The binder covers a mixed surface on the LytTr DNA-binding domain-containing protein of Aminicella lysinilytica. Strands and loops offer hydrophobic side chains flanked by charged ones, and a polar helix begins alongside them.

Target sequence: MKCVKYIPIITRDKSTRVRVSDVQAIERDHRKLKVITAEEEYEIYGKIEEVTDYLDSRFYTCMAGCIINLDQVESMEERKIEFFGGNNMVMGRENFAKTRQVYNEHIRNGS

Starting minibinder, 76 residues: DKAEYLLVDAQSYFEDRGIYGIAREMWDGYLAYRRYRGSRRRQREVLRKVYRILYANRGLSAEARRLLRRVRRLLQ

In silico complex, binder last:
Amino acid sequence: MKCVKYIPIITRDKSTRVRVSDVQAIERDHRKLKVITAEEEYEIYGKIEEVTDYLDSRFYTCMAGCIINLDQVESMEERKIEFFGGNNMVMGRENFAKTRQVYNEHIRNGS
Amino acid sequence: DKAEYLLVDAQSYFEDRGIYGIAREMWDGYLAYRRYRGSRRRQREVLRKVYRILYANRGLSAEARRLLRRVRRLLQ
């Protein structure tokens, strides 16, 4: 049984929703959250803790202010995370090592 | 890019030491640096702000001074 889940994106001027499975990363930028997919970025005001209620075990907090969807990670190499569709980010050595361990377990268990 | 790695290293340094306000400023710098791809001028402004913060905190440890030297080198 599969439920399609969404993160609501409700701003002053726009109401829409984003499939949780399409989210690649959520980044805190000052008082905004950027919800990043392969196709575009969405911005909402709020605390990152408030969005975690919509998320599940596919998501990992790789550093303060950044959550990634492990299903959306294409590869991890040389302190860089590549997402499907071309998005990427870099990480500090310790955070990268920890995240890579979690990612390795995720892809072994989910394949 | 050496600047992106400097910024995430600085973020991690302050976060590990519980200096969360500055760690957030380093994260904000990283995001701004990425946003300003194509504008060398604005990217350098981000690095100058980071330089000032690291300089103010250079007395915390040898690692803080190494981060300061890295950003100074990038600004040369």
């Amino acid at each position: 049984m599969k439920c399609v889940k969404y993160i609501p994106i409700i701003t002053r001027d726009k109401s829409t929703r984003v499939r949780v499975s399409d989210v690649q990363a959520i980044e805190r930028d000052h008082r905004k959250l950027k919800v990043i997919t392969a196709e575009e970025e969405y911005e909402i005001y709020g605390k990152i803790e408030e969005v975690t209620d919509y998320l599940d075990s596919r998501f990992y907090t790789c550093m303060a202010g950044c959550i990634i969807n492990l299903d959306q990670v294409e590869s991890m190499e040389e302190r860089k995370i590549e997402f499907f569709g071309g998005n990427n980010m870099v990480m500090g050595r310790e955070n990268f090592a920890k995240t890579r361990q979690v990612y390795n377990e995720h892809i072994r268990n989910g394949s | 890019d050496k600047a992106e790695y400097l910024l995430v290293d600085a973020q991690s340094y302050f976060e590990d030491r519980g200096i969360y306000g500055i760690a957030r400023e380093m994260w904000d710098g990283y995001l701004a640096y990425r946003r300003y791809r194509g504008s060398r001028r604005r990217q350098r402004e981000v690095l100058r702000k980071v330089y000032r913060i690291l300089y103010a905190n250079r007395g915390l440890s040898a690692e803080a001074r190494r981060l300061l030297r890295r950003v100074r080198r990038l600004l040369q």

The binder's first helix lies across target Arg79 and the stretch from Val90 to Gly92. Its second helix meets target Glu27 through His30, along with Met63 and Cys66. Each step mutates the template, meaning the best design so far, and is compared with it. All structures and binding outcomes here are predictions, with no affinity measurements behind them.

## Step 1: Positions 5 and 30

What happens when Y5K and Y30L replace two binder tyrosines? The pair is predicted to be strongly deleterious. In the template, both rings rest on target Val90, and Tyr5 also touches Arg79. Tyr5 hydrogen-bonds to the target backbone at Glu78, and Tyr30 at Val90. The variant has no reliable placement, and the blame cannot be divided between its mutations.

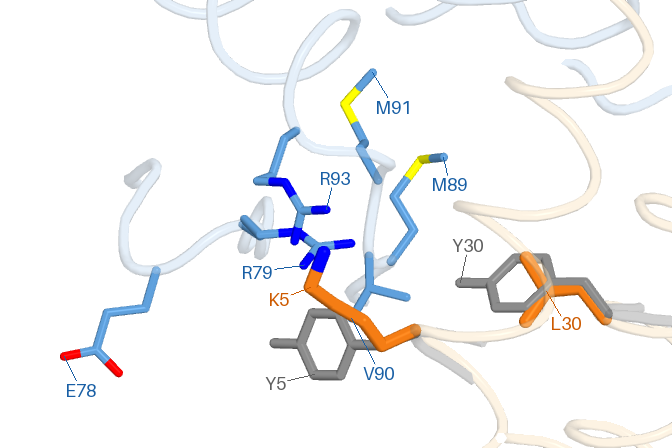
Y5K and Y30L laid onto the template's pose near target Glu78, Arg79 and Val90, with old side chains gray, new ones orange and target residues blue. Only one of the repeated predictions is pictured each time, with dashes for its possible hydrogen bonds; the discussion ignores those that don't recur across predictions.

## Step 2: Positions 24 and 34

How do R24M and R34A fare in the second helix? They are predicted to diminish binding. Binder Met24 lies against target Arg28 and Ala64, removing a like-charge pairing, but Ala34 gives up the salt bridge to target Glu27. That loss may outweigh the gains, which include new first-helix contacts with target Met63, Ala64 and Asn95.

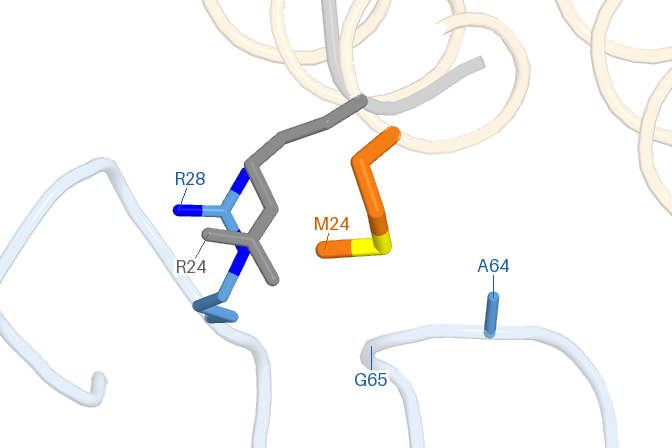
R24M beside target Arg28, Ala64 and Gly65.

## Step 3: Position 5

Can glutamate stand in for tyrosine through Y5E? The variant scores below the template. Although an acid could pair with target Arg79, no convincing complex emerges, perhaps because the ring covering target Val90 is gone.

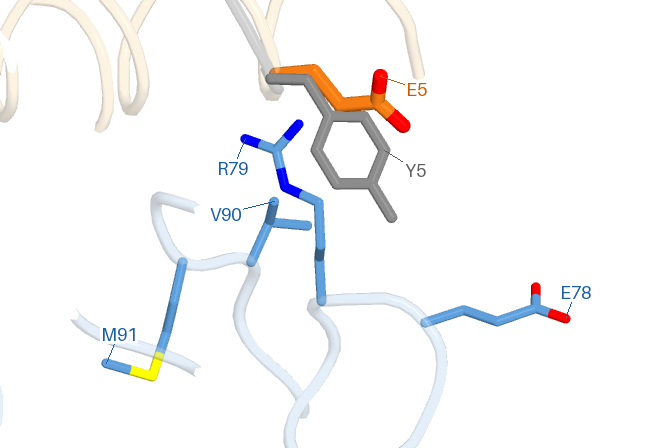
Y5E near target Glu78, Arg79 and Val90.

## Step 4: Positions 5 and 24

What about Y5W together with R24Q? This is expected to be a much weaker binder, and its position on the target is uncertain. Tryptophan is aromatic but bulkier than tyrosine and lacks its hydroxyl. The change opposite target Arg28 could also contribute.

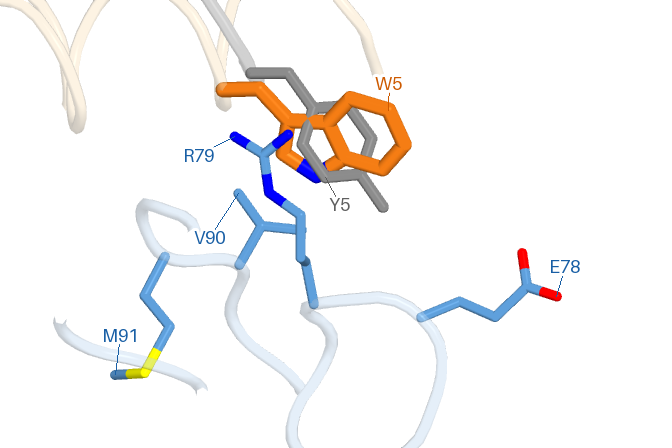
Y5W near target Glu78, Arg79 and Val90.

## Step 5: Position 15

What does shortening a first-helix side chain with E15S do? It is predicted to be neutral. Binder Glu15 only grazes target Ala64 and Ser15 makes no lasting contact, so there seems little to lose.

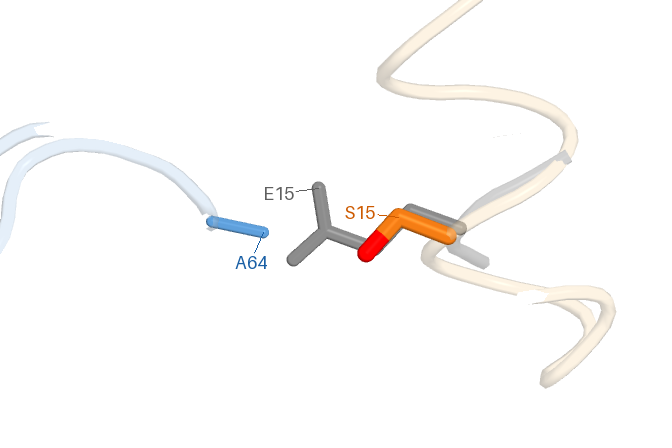
E15S beside target Ala64.

## Step 6: Positions 4 and 28

Does removing two acids with E4N and D28Q matter? The variant scores level with the template. Binder position 4 still just brushes target Val90. Gln28 keeps the contact with target His30 without facing Asp29 with a like charge, while binder Arg24 stops resting on target Arg28. These differences may be minor or may cancel.

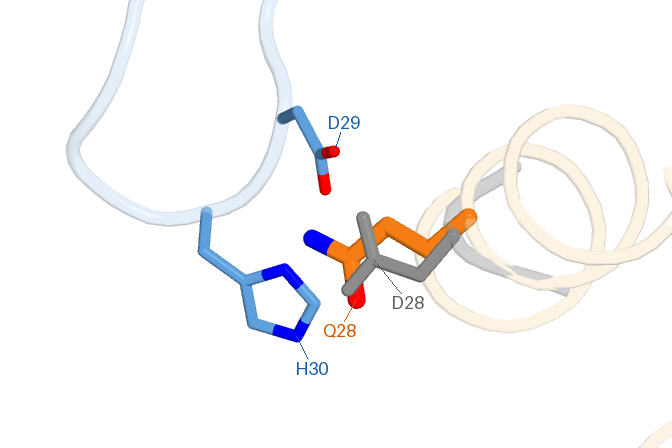
D28Q beside target Asp29 and His30.

## Step 7: Position 12

How does the first helix take S12H? The mutation is predicted to diminish binding sharply. Binder Ser12 lightly touches target Asn95, whereas the histidine variant cannot be placed with confidence. Its ring may crowd the start of the target helix.

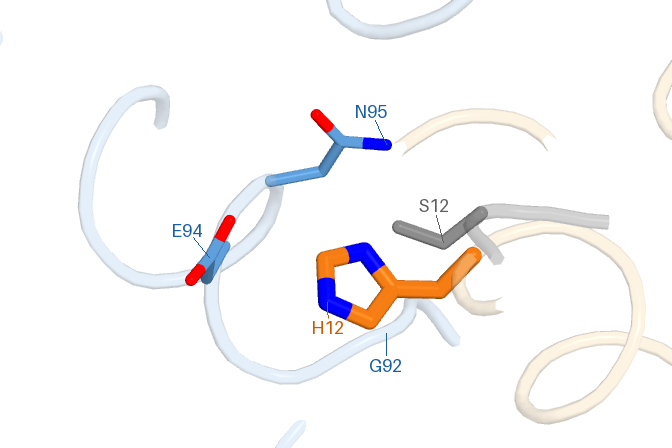
S12H near target Gly92, Glu94 and Asn95.

## Step 8: Position 31

Does moving a side-chain branch with L31I make a difference? Predicted binding is essentially unchanged. Binder Ile31 keeps leucine's contact with target Asp29 and adds Glu27, but more hydrophobic contact with acidic residues probably offers little.

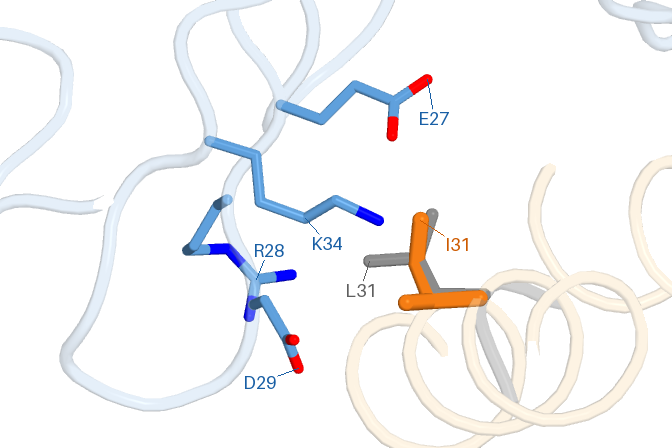
L31I among target Glu27, Asp29 and Lys34.

## Step 9: Position 5

What if Y5G removes the side chain altogether? It is predicted to be deleterious, with no dependable binding mode. Glycine cannot cover target Arg79 and Val90, and it tends to loosen helices. Like glutamate, it points to a role for the tyrosine itself.

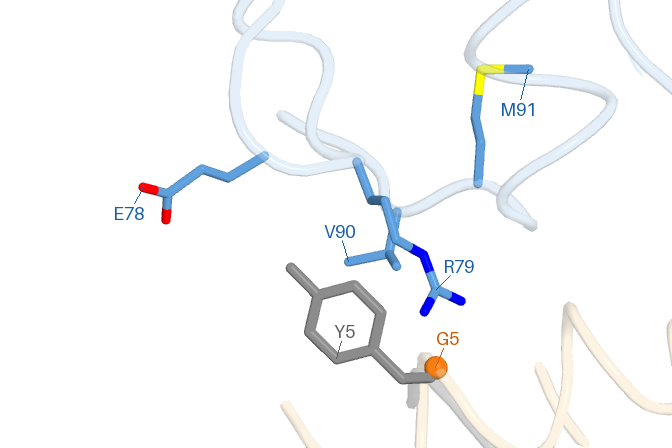
Y5G near target Glu78, Arg79 and Val90.

## Step 10: Position 27

What follows from W27E in the second helix? A weaker binder is expected, and the modelled complex becomes uncertain. Binder Trp27 lies against target Glu27, Met63 and Cys66 and hydrogen-bonds to the backbone of Arg28. Glutamate would bring charge to a partly hydrophobic patch, next to another acid.

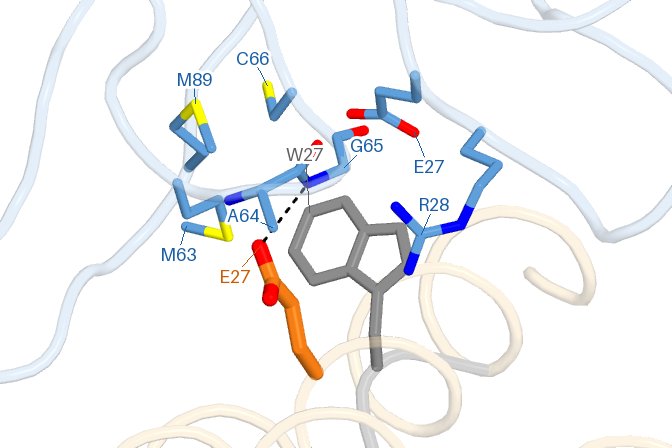
W27E among target Glu27, Arg28, Met63 and Cys66.

## Step 11: Positions 9 and 34

How does D9E combine with R34T? The variant scores below the template and finds no clear placement. Both positions form salt bridges in the template, binder Asp9 with target Arg79 and binder Arg34 with target Glu27. One mutation lengthens an acid and the other removes a charge, so either could be responsible.

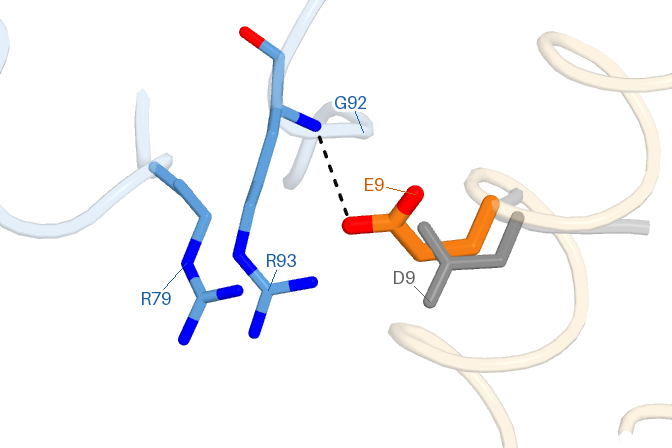
D9E near target Arg79, Gly92 and Arg93.

## Step 12: Position 12

What does an acid introduced by S12D do? It is predicted to boost binding, and the variant becomes the template. Where serine made only a glancing contact, binder Asp12 nestles against target Gly92 and Glu94 and hydrogen-bonds to the backbone of Arg93, Glu94 and Asn95. A helix's first turn has unpaired backbone NH groups, and a compact carboxylate is well suited to capping them.

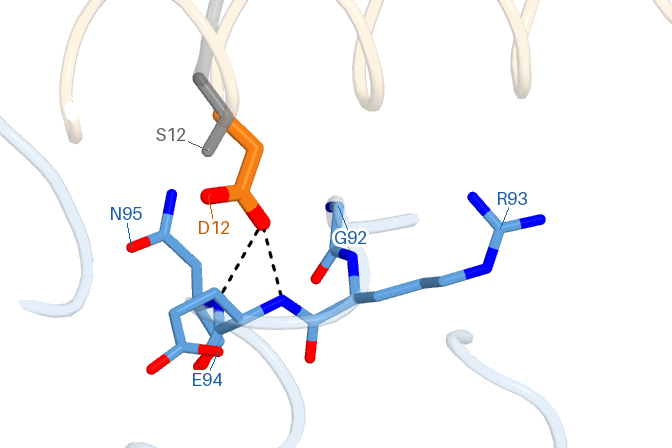
S12D beside target Gly92, Arg93, Glu94 and Asn95.

## Step 13: Position 15

How does swapping acid for amide with E15Q turn out? It is predicted to be beneficial and is carried forward. In the Asp12 template, binder Glu15 hydrogen-bonds to the backbone of target Ala64, whereas Gln15 bonds to target Asn95. An amide that both donates and accepts may suit this spot, even though binder Arg24 loses a bond to the backbone of target His30.

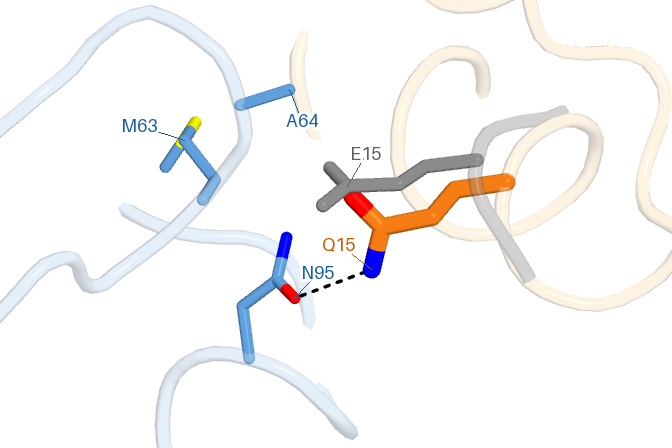
E15Q near target Met63, Ala64 and Asn95.

## Step 14: Position 16

What comes of placing a ring in the first helix with D16Y? A stronger binder is expected, so the mutation stays. Binder Asp16 has no consistent partner, but Tyr16 lies along target Glu94, Asn95 and Lys98 and hydrogen-bonds to Asn95. Tyrosine's mix of flat surface and polarity probably suits these long and polar side chains.

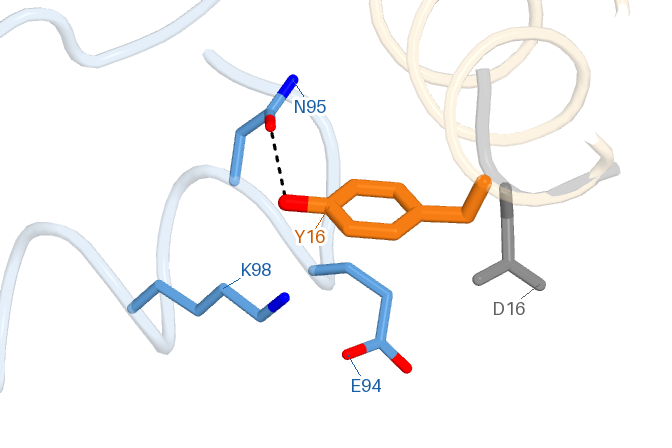
D16Y beside target Glu94, Asn95 and Lys98.

## Step 15: Position 34

What does reversing a charge with R34E do? It is predicted to diminish binding. Binder Arg34 sits near like-charged target Lys34 but forms a salt bridge with target Glu27. Glu34 engages neither, and binder Tyr30 loses its bond to the backbone of target Val90. The bridge seems worth the nearby repulsion, consistent with steps 2 and 11.

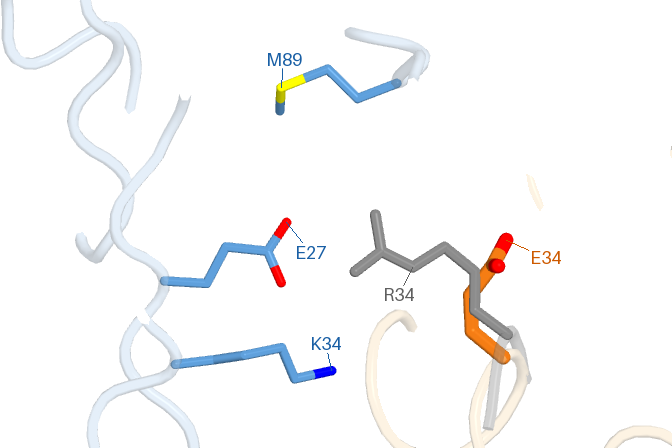
R34E near target Glu27, Lys34 and Met89.

## Step 16: Position 12

What if D12S restores the starting residue? The variant scores far below the template and has no trustworthy placement. Even with binder Gln15 and Tyr16 present, the interface appears to depend on aspartate capping target Arg93 to Asn95.

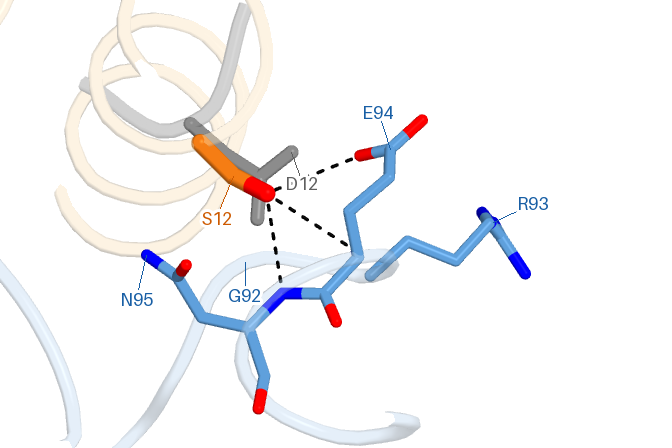
D12S near target Gly92, Arg93, Glu94 and Asn95.

## Step 17: Positions 4 and 28

How do E4L and D28Y perform together? They are predicted to boost binding, and both are kept. Binder Leu4 still only skims target Val90. Tyr28 removes a like-charge pairing, leans on target Asp29 and His30, and hydrogen-bonds to the His30 backbone, while binder Trp27 gains target Met89. Since the amides of step 6 are neutral, charge removal alone seems insufficient. The contacts point to Tyr28, but neither mutation is tested alone.

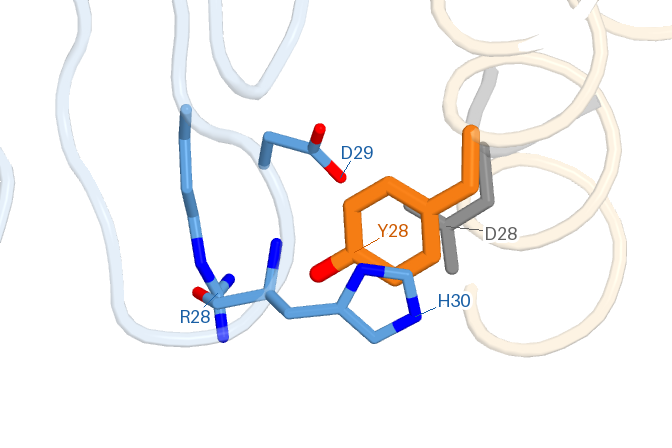
D28Y beside target Arg28, Asp29 and His30.

## The resulting design

The best design overall carries E4L, S12D, E15Q, D16Y and D28Y. It is expected to be a much stronger binder than the starting design, and its interface is modelled with confidence.

Final sequence: DKALYLLVDAQDYFQYRGIYGIAREMWYGYLAYRRYRGSRRRQREVLRKVYRILYANRGLSAEARRLLRRVRRLLQ

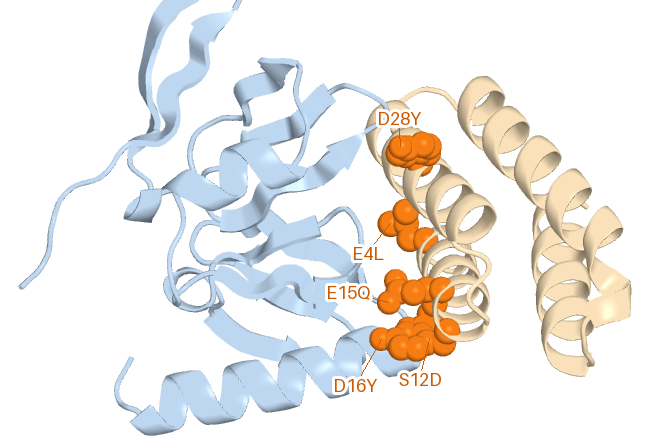
The whole final complex, with the target pale blue, the binder pale orange and side chains that differ from the start as orange spheres.

## What the target asks of a binder

On the binder's first helix, the predictions favor aspartate at position 12 to cap the target helix, with glutamine at 15 and tyrosine at 16 engaging target Asn95. Tyr5 and Val8 cover the region around target Val90, and Asp9 pairs with target Arg79.

On the second helix, they favor tryptophan at 27 over the target's methionine and cysteine patch, and arginine at 34 opposite target Glu27. Tyr30 meets target Val90, and Tyr28, introduced together with Leu4, meets target His30. Position 31 accepts leucine or isoleucine.

The predictions disfavor histidine or serine at binder position 12, an acid at 27 or 34, and giving up Tyr5. Overall, they favor rings laid on the target's surface, supported by polar groups that each have a specific partner.